The target is a catechol 2,3-dioxygenase from Actinomycetes, a type of enzyme that opens the aromatic ring of catechol.

Target sequence: MLPQKFFTGKGEVSGAGTVGANHTAFACWDPVATMRFYGEILGFPLVHAVPALGWGKDDNPDMVHFFFDIGNGDTLAFFYYFGWPRPEPVHQVLRQSNHIAVEVPDEAGLRAFRDKLQAAGYEVMTVEHETIESIYVDDPNGIFFELTRPLRDLTGLDADDARRTMDGLTAALDAGGTSIQDVWRAKALANSPVGGPAIHVVDQPEWQGAVDFARKTGLETEQRDGYVVIHGGPFEIRRRETGLNLAVWFTLPAGGLEGRITRFDREVLRVEE

Its site combines aromatic and aliphatic side chains on helices (W184, W207, A247, F250) with a strand running from I261 to F264 and scattered charges, including D158, D161, K187, R239 and R266.

The starting binder is a 70-residue, three-helix minibinder: MKELYKELMKEANEIFKNEDEDEGDLIDDILIFLQILAEKMKNKSAAEKFVINRFITSLYLKMDFLIKNQ

Here is the predicted structure of the unmutated complex.
Amino acid sequence: MLPQKFFTGKGEVSGAGTVGANHTAFACWDPVATMRFYGEILGFPLVHAVPALGWGKDDNPDMVHFFFDIGNGDTLAFFYYFGWPRPEPVHQVLRQSNHIAVEVPDEAGLRAFRDKLQAAGYEVMTVEHETIESIYVDDPNGIFFELTRPLRDLTGLDADDARRTMDGLTAALDAGGTSIQDVWRAKALANSPVGGPAIHVVDQPEWQGAVDFARKTGLETEQRDGYVVIHGGPFEIRRRETGLNLAVWFTLPAGGLEGRITRFDREVLRVEE
Amino acid sequence: MKELYKELMKEANEIFKNEDEDEGDLIDDILIFLQILAEKMKNKSAAEKFVINRFITSLYLKMDFLIKNQ
Repeated sequence: MLPQKFFTGKGEVSGAGTVGANHTAFACWDPVATMRFYGEILGFPLVHAVPALGWGKDDNPDMVHFFFDIGNGDTLAFFYYFGWPRPEPVHQVLRQSNHIAVEVPDEAGLRAFRDKLQAAGYEVMTVEHETIESIYVDDPNGIFFELTRPLRDLTGLDADDARRTMDGLTAALDAGGTSIQDVWRAKALANSPVGGPAIHVVDQPEWQGAVDFARKTGLETEQRDGYVVIHGGPFEIRRRETGLNLAVWFTLPAGGLEGRITRFDREVLRVEE
Repeated sequence: MKELYKELMKEANEIFKNEDEDEGDLIDDILIFLQILAEKMKNKSAAEKFVINRFITSLYLKMDFLIKNQ
């Protein structure tokens, strides 16, 4: 059985011993506009506010630190510092990269937020990501605020792929790489240390010959999330006995690889630990 | 997602139709398919992009075997 890697559920203790974010905080430059945006338009209750003298060093301005309830015991917080001006913006992509996403349970809720923001005159961008659908809006502080709803859960396959991707990125950067092709190449060459030997074959008619071969020759197979996993000890798949053409054959590892491919020609795919 | 796999394999079948190609021609054909996949990615959903990235990774793996075995 191949391991699955999971996110913890909301309110559950993670493997690292945490239960989630207590709060996320940003600087704000117009606290009245911030209260209008989050409190009035979005409807997040204000639940805490602390006026305080400036942090540590003598030169820091006094501040007000205030908190909105965003659900599940989490808060979104702001620091207003007296007398500090709004900073010059960084590159737009970098600004937009640093944001918070607040989860909405369903599509109707997400549309309701979009409608409220649009009625208040805000420009709202809608984007479908692989696991979530989101709306984005610039708040009064220049924060690229996101509301999102889930489309699918992440699985152990996603976690394994994420690890391989980051290993590939690390290897590419270590080799002086500057492009996504460098990452793809490095990722393809990276060792796969978890589980295996195994390949994850796309569960579609075009690839069925490989699955049929595995079953006929006594290899272990398991259904997972749109793939059939061929696994066990070291194994070979013999292309001529699968009936697969070269196009299908060359894409046979596309669903995932655990272990090492030690032979991959027109006749044989061999997978070892 | 079934339609994406059909679309990708339609392209691949046009490229990889000659069983007797030498290894240099196969490398060229893989490079052509990689170009097509990268272009298709621009107009696909995030879920479809994830699948295309996996195909790209597989093709780089195969290309490495072709290069190392020449």

All structures and outcomes here are computed predictions, and none comes from an experiment. Each step mutates the template, meaning the best design so far. Residues numbered up to 70 are the binder's, and higher numbers are the target's.

## Step 1: position 23

E23->R underperforms the template in silico by a wide margin. E23, on helix 2, only grazes the target's R266, and the variant has no reliable pose. Placing a positive charge near that arginine may cause repulsion.

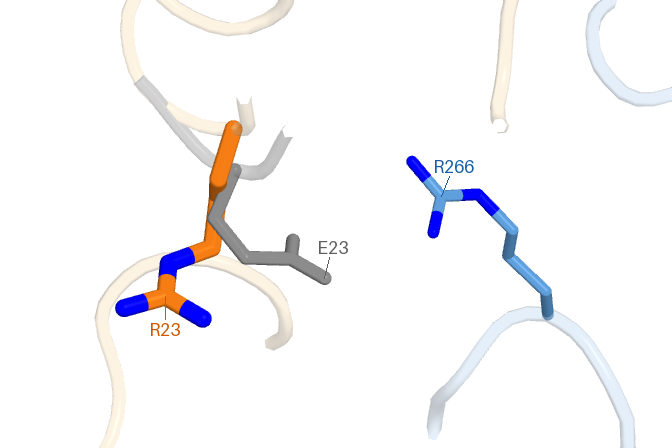
E23->R overlaid on the template's pose near R266, with the old side chain gray, the new one orange and target residues blue. The close-ups each come from a single predicted structure, whose polar contacts are dashed; the text counts only contacts that most of the models share.

## Step 2: positions 56 and 58

The predicted effect of I56->V with S58->Q is strongly negative. On helix 3, I56 rests against the target's W184, while S58 hydrogen-bonds to the F250 backbone and touches A254. The variant cannot be placed with confidence. Valine offers less nonpolar surface and glutamine needs more room than serine, so either could be responsible.

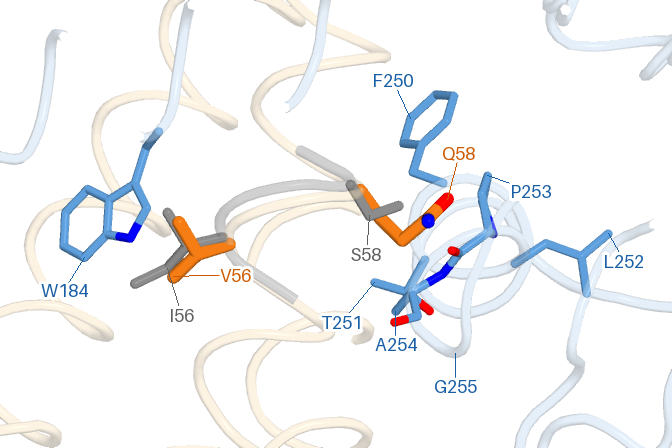
I56->V and S58->Q overlaid on the template's pose, with target W184 and F250 through G255.

## Step 3: positions 19 and 57

Together, E19->Y and T57->D fall far short in silico. The loop residue E19 forms salt bridges with the target's R239 and R240, and T57 on helix 3 lies against K187 and A188. Tyrosine cannot keep those salt bridges, but with no dependable pose and two mutations, the cause stays open.

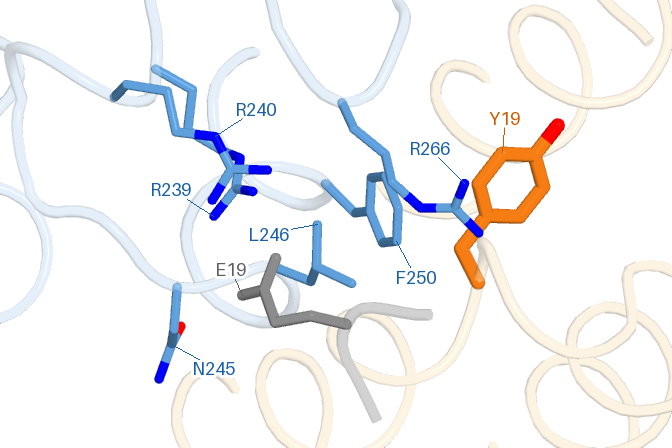
E19->Y overlaid on the template's pose near target R239, R240, L246 and R266.

## Step 4: positions 9 and 55

M9->K plus F55->Y has a large negative predicted effect. M9 on helix 1 covers the target's E206, W207 and V248, and F55 on helix 3 meets W207, T251 and A254. No clear pose emerges. Both mutations bring polar groups to the surface around W207, where burying them is probably costly.

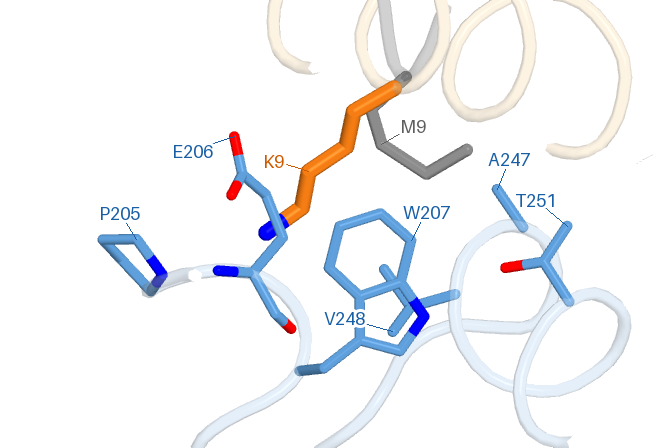
M9->K overlaid on the template's pose near target E206, W207 and V248.

## Step 5: position 61

L61->I performs about the same as the template in silico and is not carried forward. On helix 3, leucine contacts the target's I261, whereas isoleucine contacts A188 and F264. One nonpolar fit apparently substitutes for another.

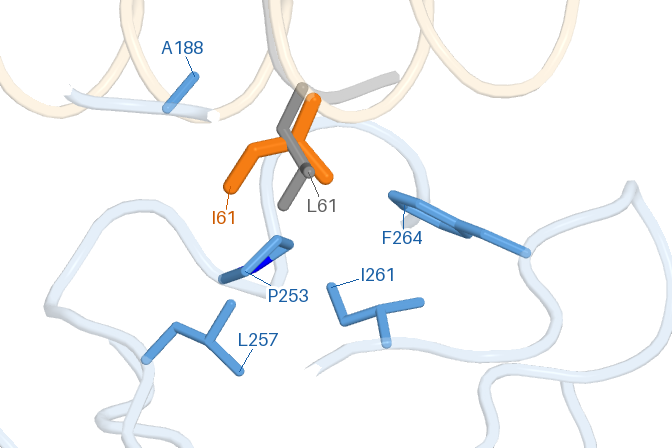
L61->I among target residues including A188, I261 and F264.

## Step 6: positions 16 and 22

With F16->N and D22->E, the design underperforms badly in silico and its pose is uncertain. F16 on helix 1 sits against the target's A247 and F250, while D22, in the loop, hardly reaches R266. Trading an aromatic ring for a small amide seems the likelier cause, though it is not tested alone.

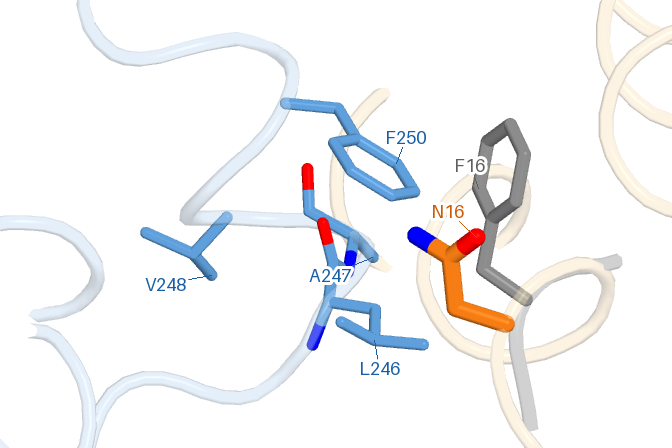
F16->N overlaid on the template's pose near target L246, A247, V248 and F250.

## Step 7: positions 22 and 50

For D22->W with F50->H, the predicted effect is negative. Tryptophan, like the aspartate, only brushes the target's R266. F50 on helix 3 lies against E130 and D161; histidine keeps E130 and hydrogen-bonds to it, but loses D161. The binder's R54 also loses its hydrogen bond to the target's G255 backbone. The new bond apparently does not offset the other changes.

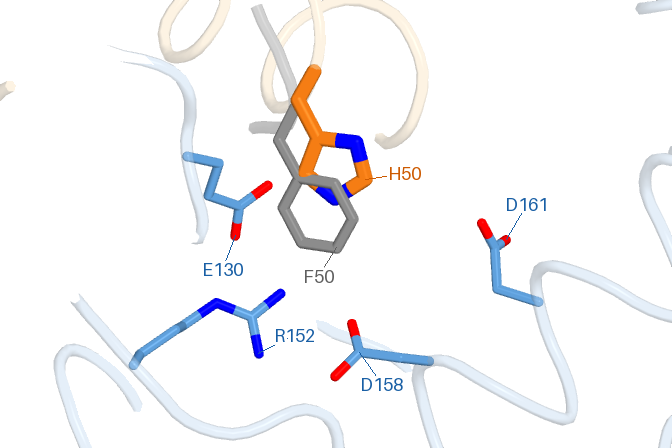
F50->H beside target E130, R152, D158 and D161.

## Step 8: positions 58 and 60

S58->R and Y60->H together underperform heavily in silico, leaving no trustworthy pose. Arginine replaces the small serine bonded to the target's F250 backbone and may not fit there. Histidine offers less surface than Y60, which spans the target's W184 and R185 from helix 3.

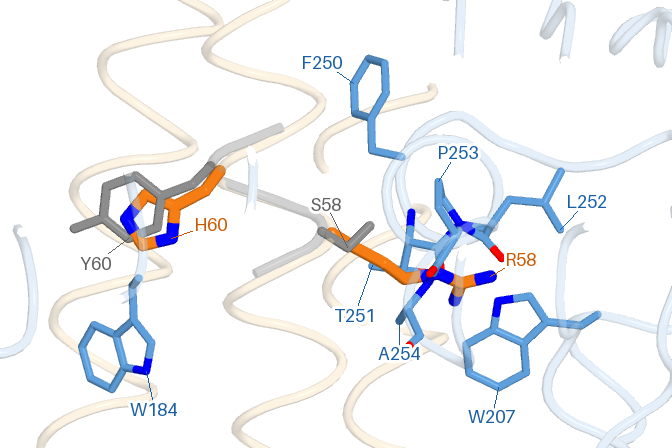
S58->R and Y60->H overlaid on the template's pose near target W184, W207 and F250 through A254.

## Step 9: positions 23 and 41

The predicted effect of E23->L with M41->Q, both on helix 2, is sharply negative. Leucine removes the acid near the target's R266, and glutamine makes the methionine's contact point on W184 more polar. The pose is unresolved. As in step 1, losing E23 may matter more than its faint contact suggests.

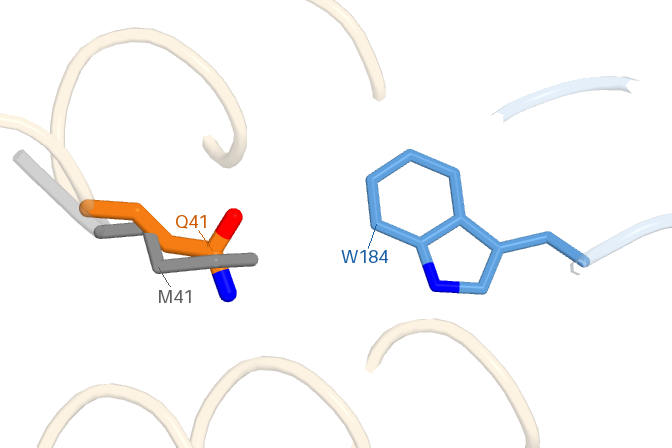
M41->Q overlaid on the template's pose beside target W184.

## Step 10: positions 55 and 58

F55->Q with S58->M trails the template by far in silico, again without a credible pose. Glutamine removes the ring that meets the target's W207 and T251, and methionine lacks serine's hydroxyl for bonding to the F250 backbone. These positions lie one helical turn apart, so both mutations probably disturb the same patch.

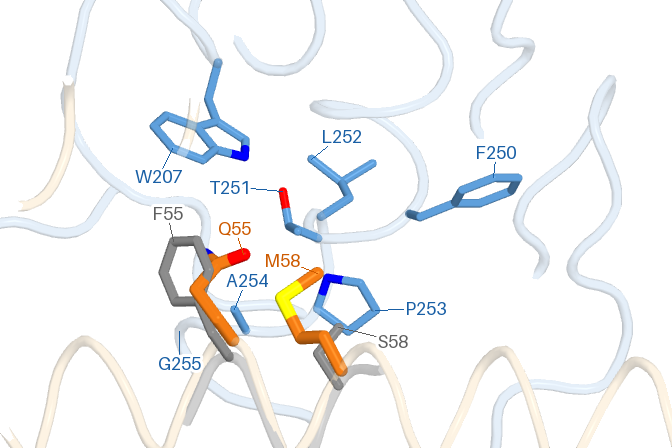
F55->Q and S58->M overlaid on the template's pose near target W207 and F250 through G255.

## Step 11: position 65

F65->S underperforms in silico. Near the end of helix 3, F65 lies along the target strand from I261 to F264, and the serine variant has no well-defined pose. Since this is the only mutation, the result suggests that the strand favors a broad nonpolar partner.

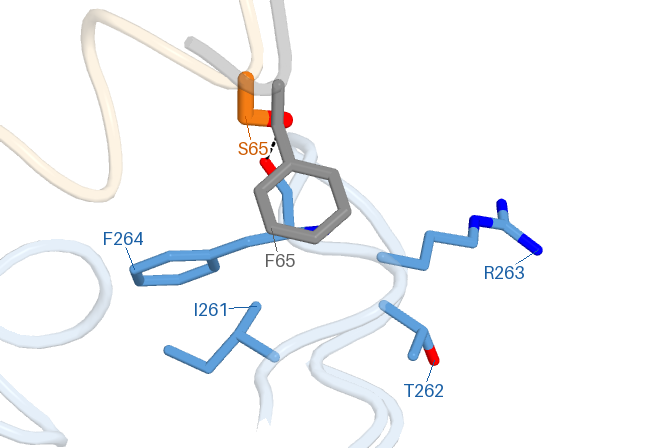
F65->S beside target I261, T262, R263 and F264.

## Step 12: positions 6 and 64

K6->Q with D64->P gives a strongly negative predicted effect and no convincing pose. K6 on helix 1 scarcely meets the target's E206, and D64 touches L189. Proline lacks the backbone NH that a helix uses, so it may distort the end of helix 3.

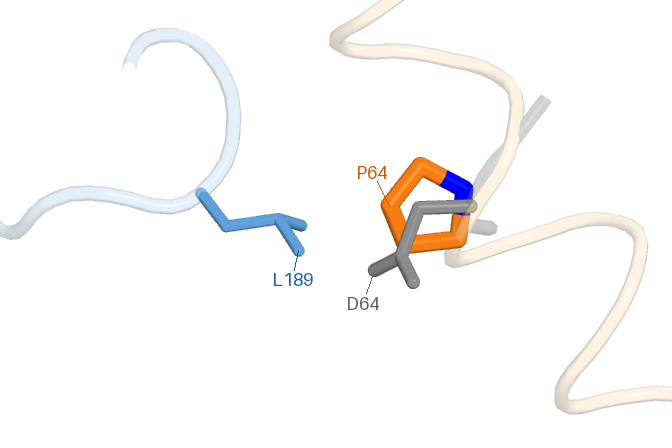
D64->P overlaid on the template's pose beside target L189.

## Step 13: positions 26 and 62

L26->S with K62->A outperforms the template in silico by a wide margin and becomes the new template. On helix 2, S26 still touches the target's F250. On helix 3, A62 keeps lysine's contacts with F250 and F264 but loses its hydrogen bond to the F264 backbone.

Elsewhere, the binder's I30 reaches F250, A38 reaches W184, and R54 forms a salt bridge with D158. Contacts from K2 to Q204, M9 to E206 and T57 to A188 drop out. Smaller side chains may let the helices settle around F250, though neither mutation can be credited separately.

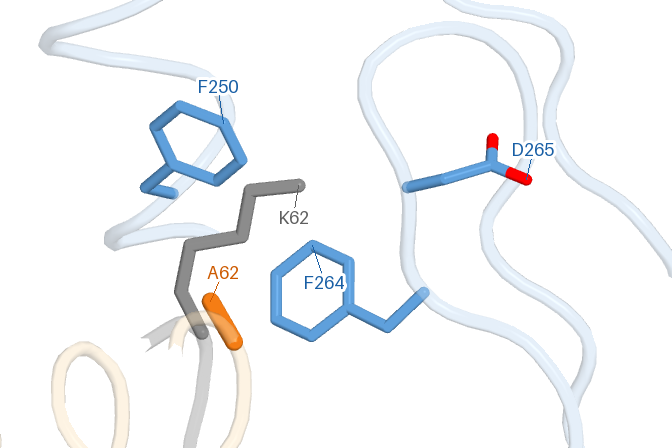
K62->A beside target F250, F264 and D265.

## Step 14: position 38

The predicted effect of A38->Q is positive, and the mutation is carried forward. Alanine on helix 2 touches only the target's W184. Glutamine keeps that contact and extends to Q181, where its amide forms a hydrogen bond, the likely source of the gain. The binder's M9 also regains the target's E206.

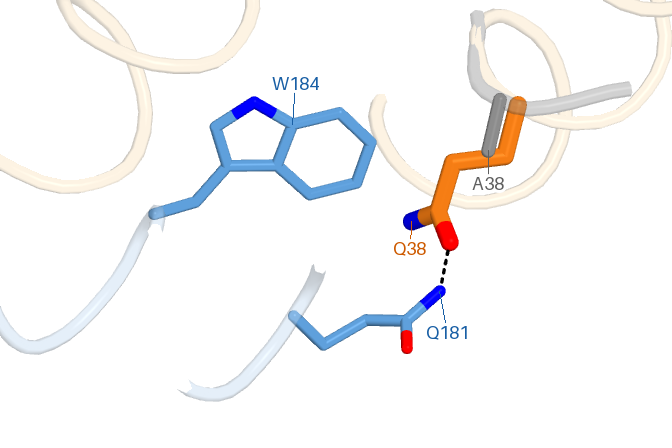
A38->Q beside target Q181 and W184.

## Step 15: positions 41 and 58

M41->T with S58->L underperforms the new template severely in silico. T41 loses methionine's hold on the target's W184 and finds no stable replacement. L58 touches T251, P253 and A254 but gives up the hydrogen bond to the F250 backbone, and the binder's R54 loses contact with A254. Every larger residue tried at 58 fares poorly, suggesting a preference for serine, although each comes with a second mutation.

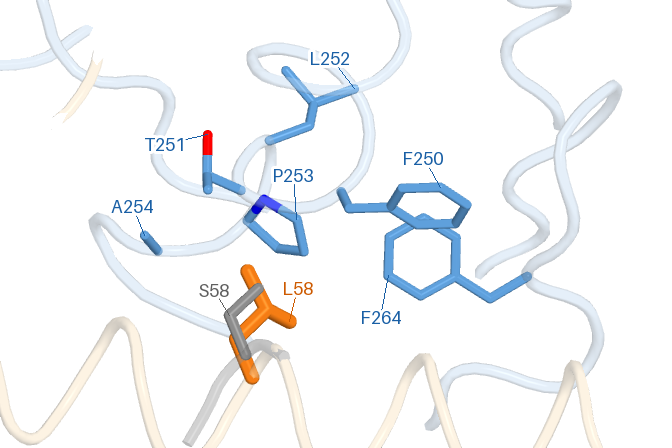
S58->L beside target F250 through A254 and F264.

## Step 16: positions 12 and 57

A12->G with T57->D outperforms the template in silico, and both are kept. Glycine on helix 1 retains little of alanine's contact with the target's A247. D57 stays against K187 and adds a salt bridge to it, despite the like charge of D161 nearby. The binder's S26 gains R266, and S58 and L59 gain T251, while M41 and N53 stop packing against W184 and D64 leaves L189.

The salt bridge may explain the gain, but glycine's share is unknown. T57->D also appears in step 3, so that loss may reflect E19->Y or the earlier template.

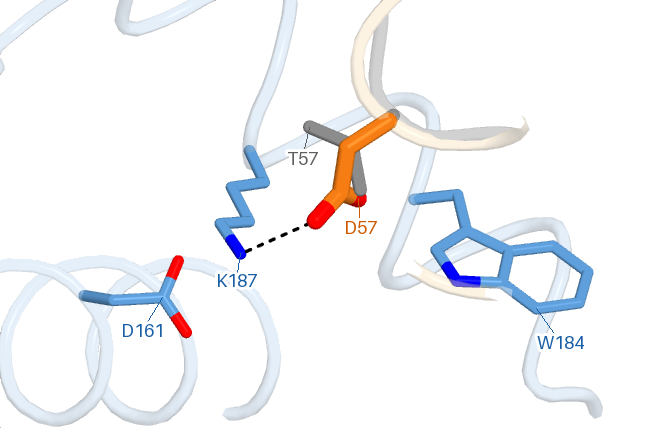
T57->D beside target D161, W184 and K187.

## Overall best design

The step 16 design carries A12->G, L26->S, A38->Q, T57->D and K62->A. It far outperforms the starting binder in silico, and its interface is predicted with confidence.

Final sequence: MKELYKELMKEGNEIFKNEDEDEGDSIDDILIFLQILQEKMKNKSAAEKFVINRFIDSLYLAMDFLIKNQ

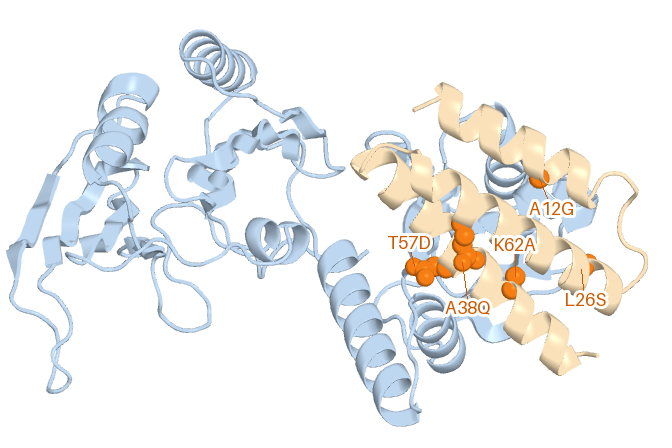
The final complex, with the target pale blue, the binder pale orange and side chains that differ from the start as orange spheres.

## What this target wants

The predictions favor a nonpolar core: binder M9 and F55 on the target's W207, F16 on A247 and F250, and I56 and Y60 on W184. F65 covers the I261 to F264 strand, with leucine or isoleucine nearby at 61. Close to F250, they favor small side chains, namely S26 and A62 as a pair, and S58 with its hydrogen bond to the target backbone.

Around this core, the favored polar residues match their target partners: Q38 with Q181, E19 with R239, E23 with R266, R54 with D158 and D57 with K187.

Designs are predicted to fare worse when they enlarge position 58, remove the acids at 19 or 23, make the core more polar or put proline in helix 3. Only E23->R and F65->S show such losses in isolation, so the other cautions are less certain.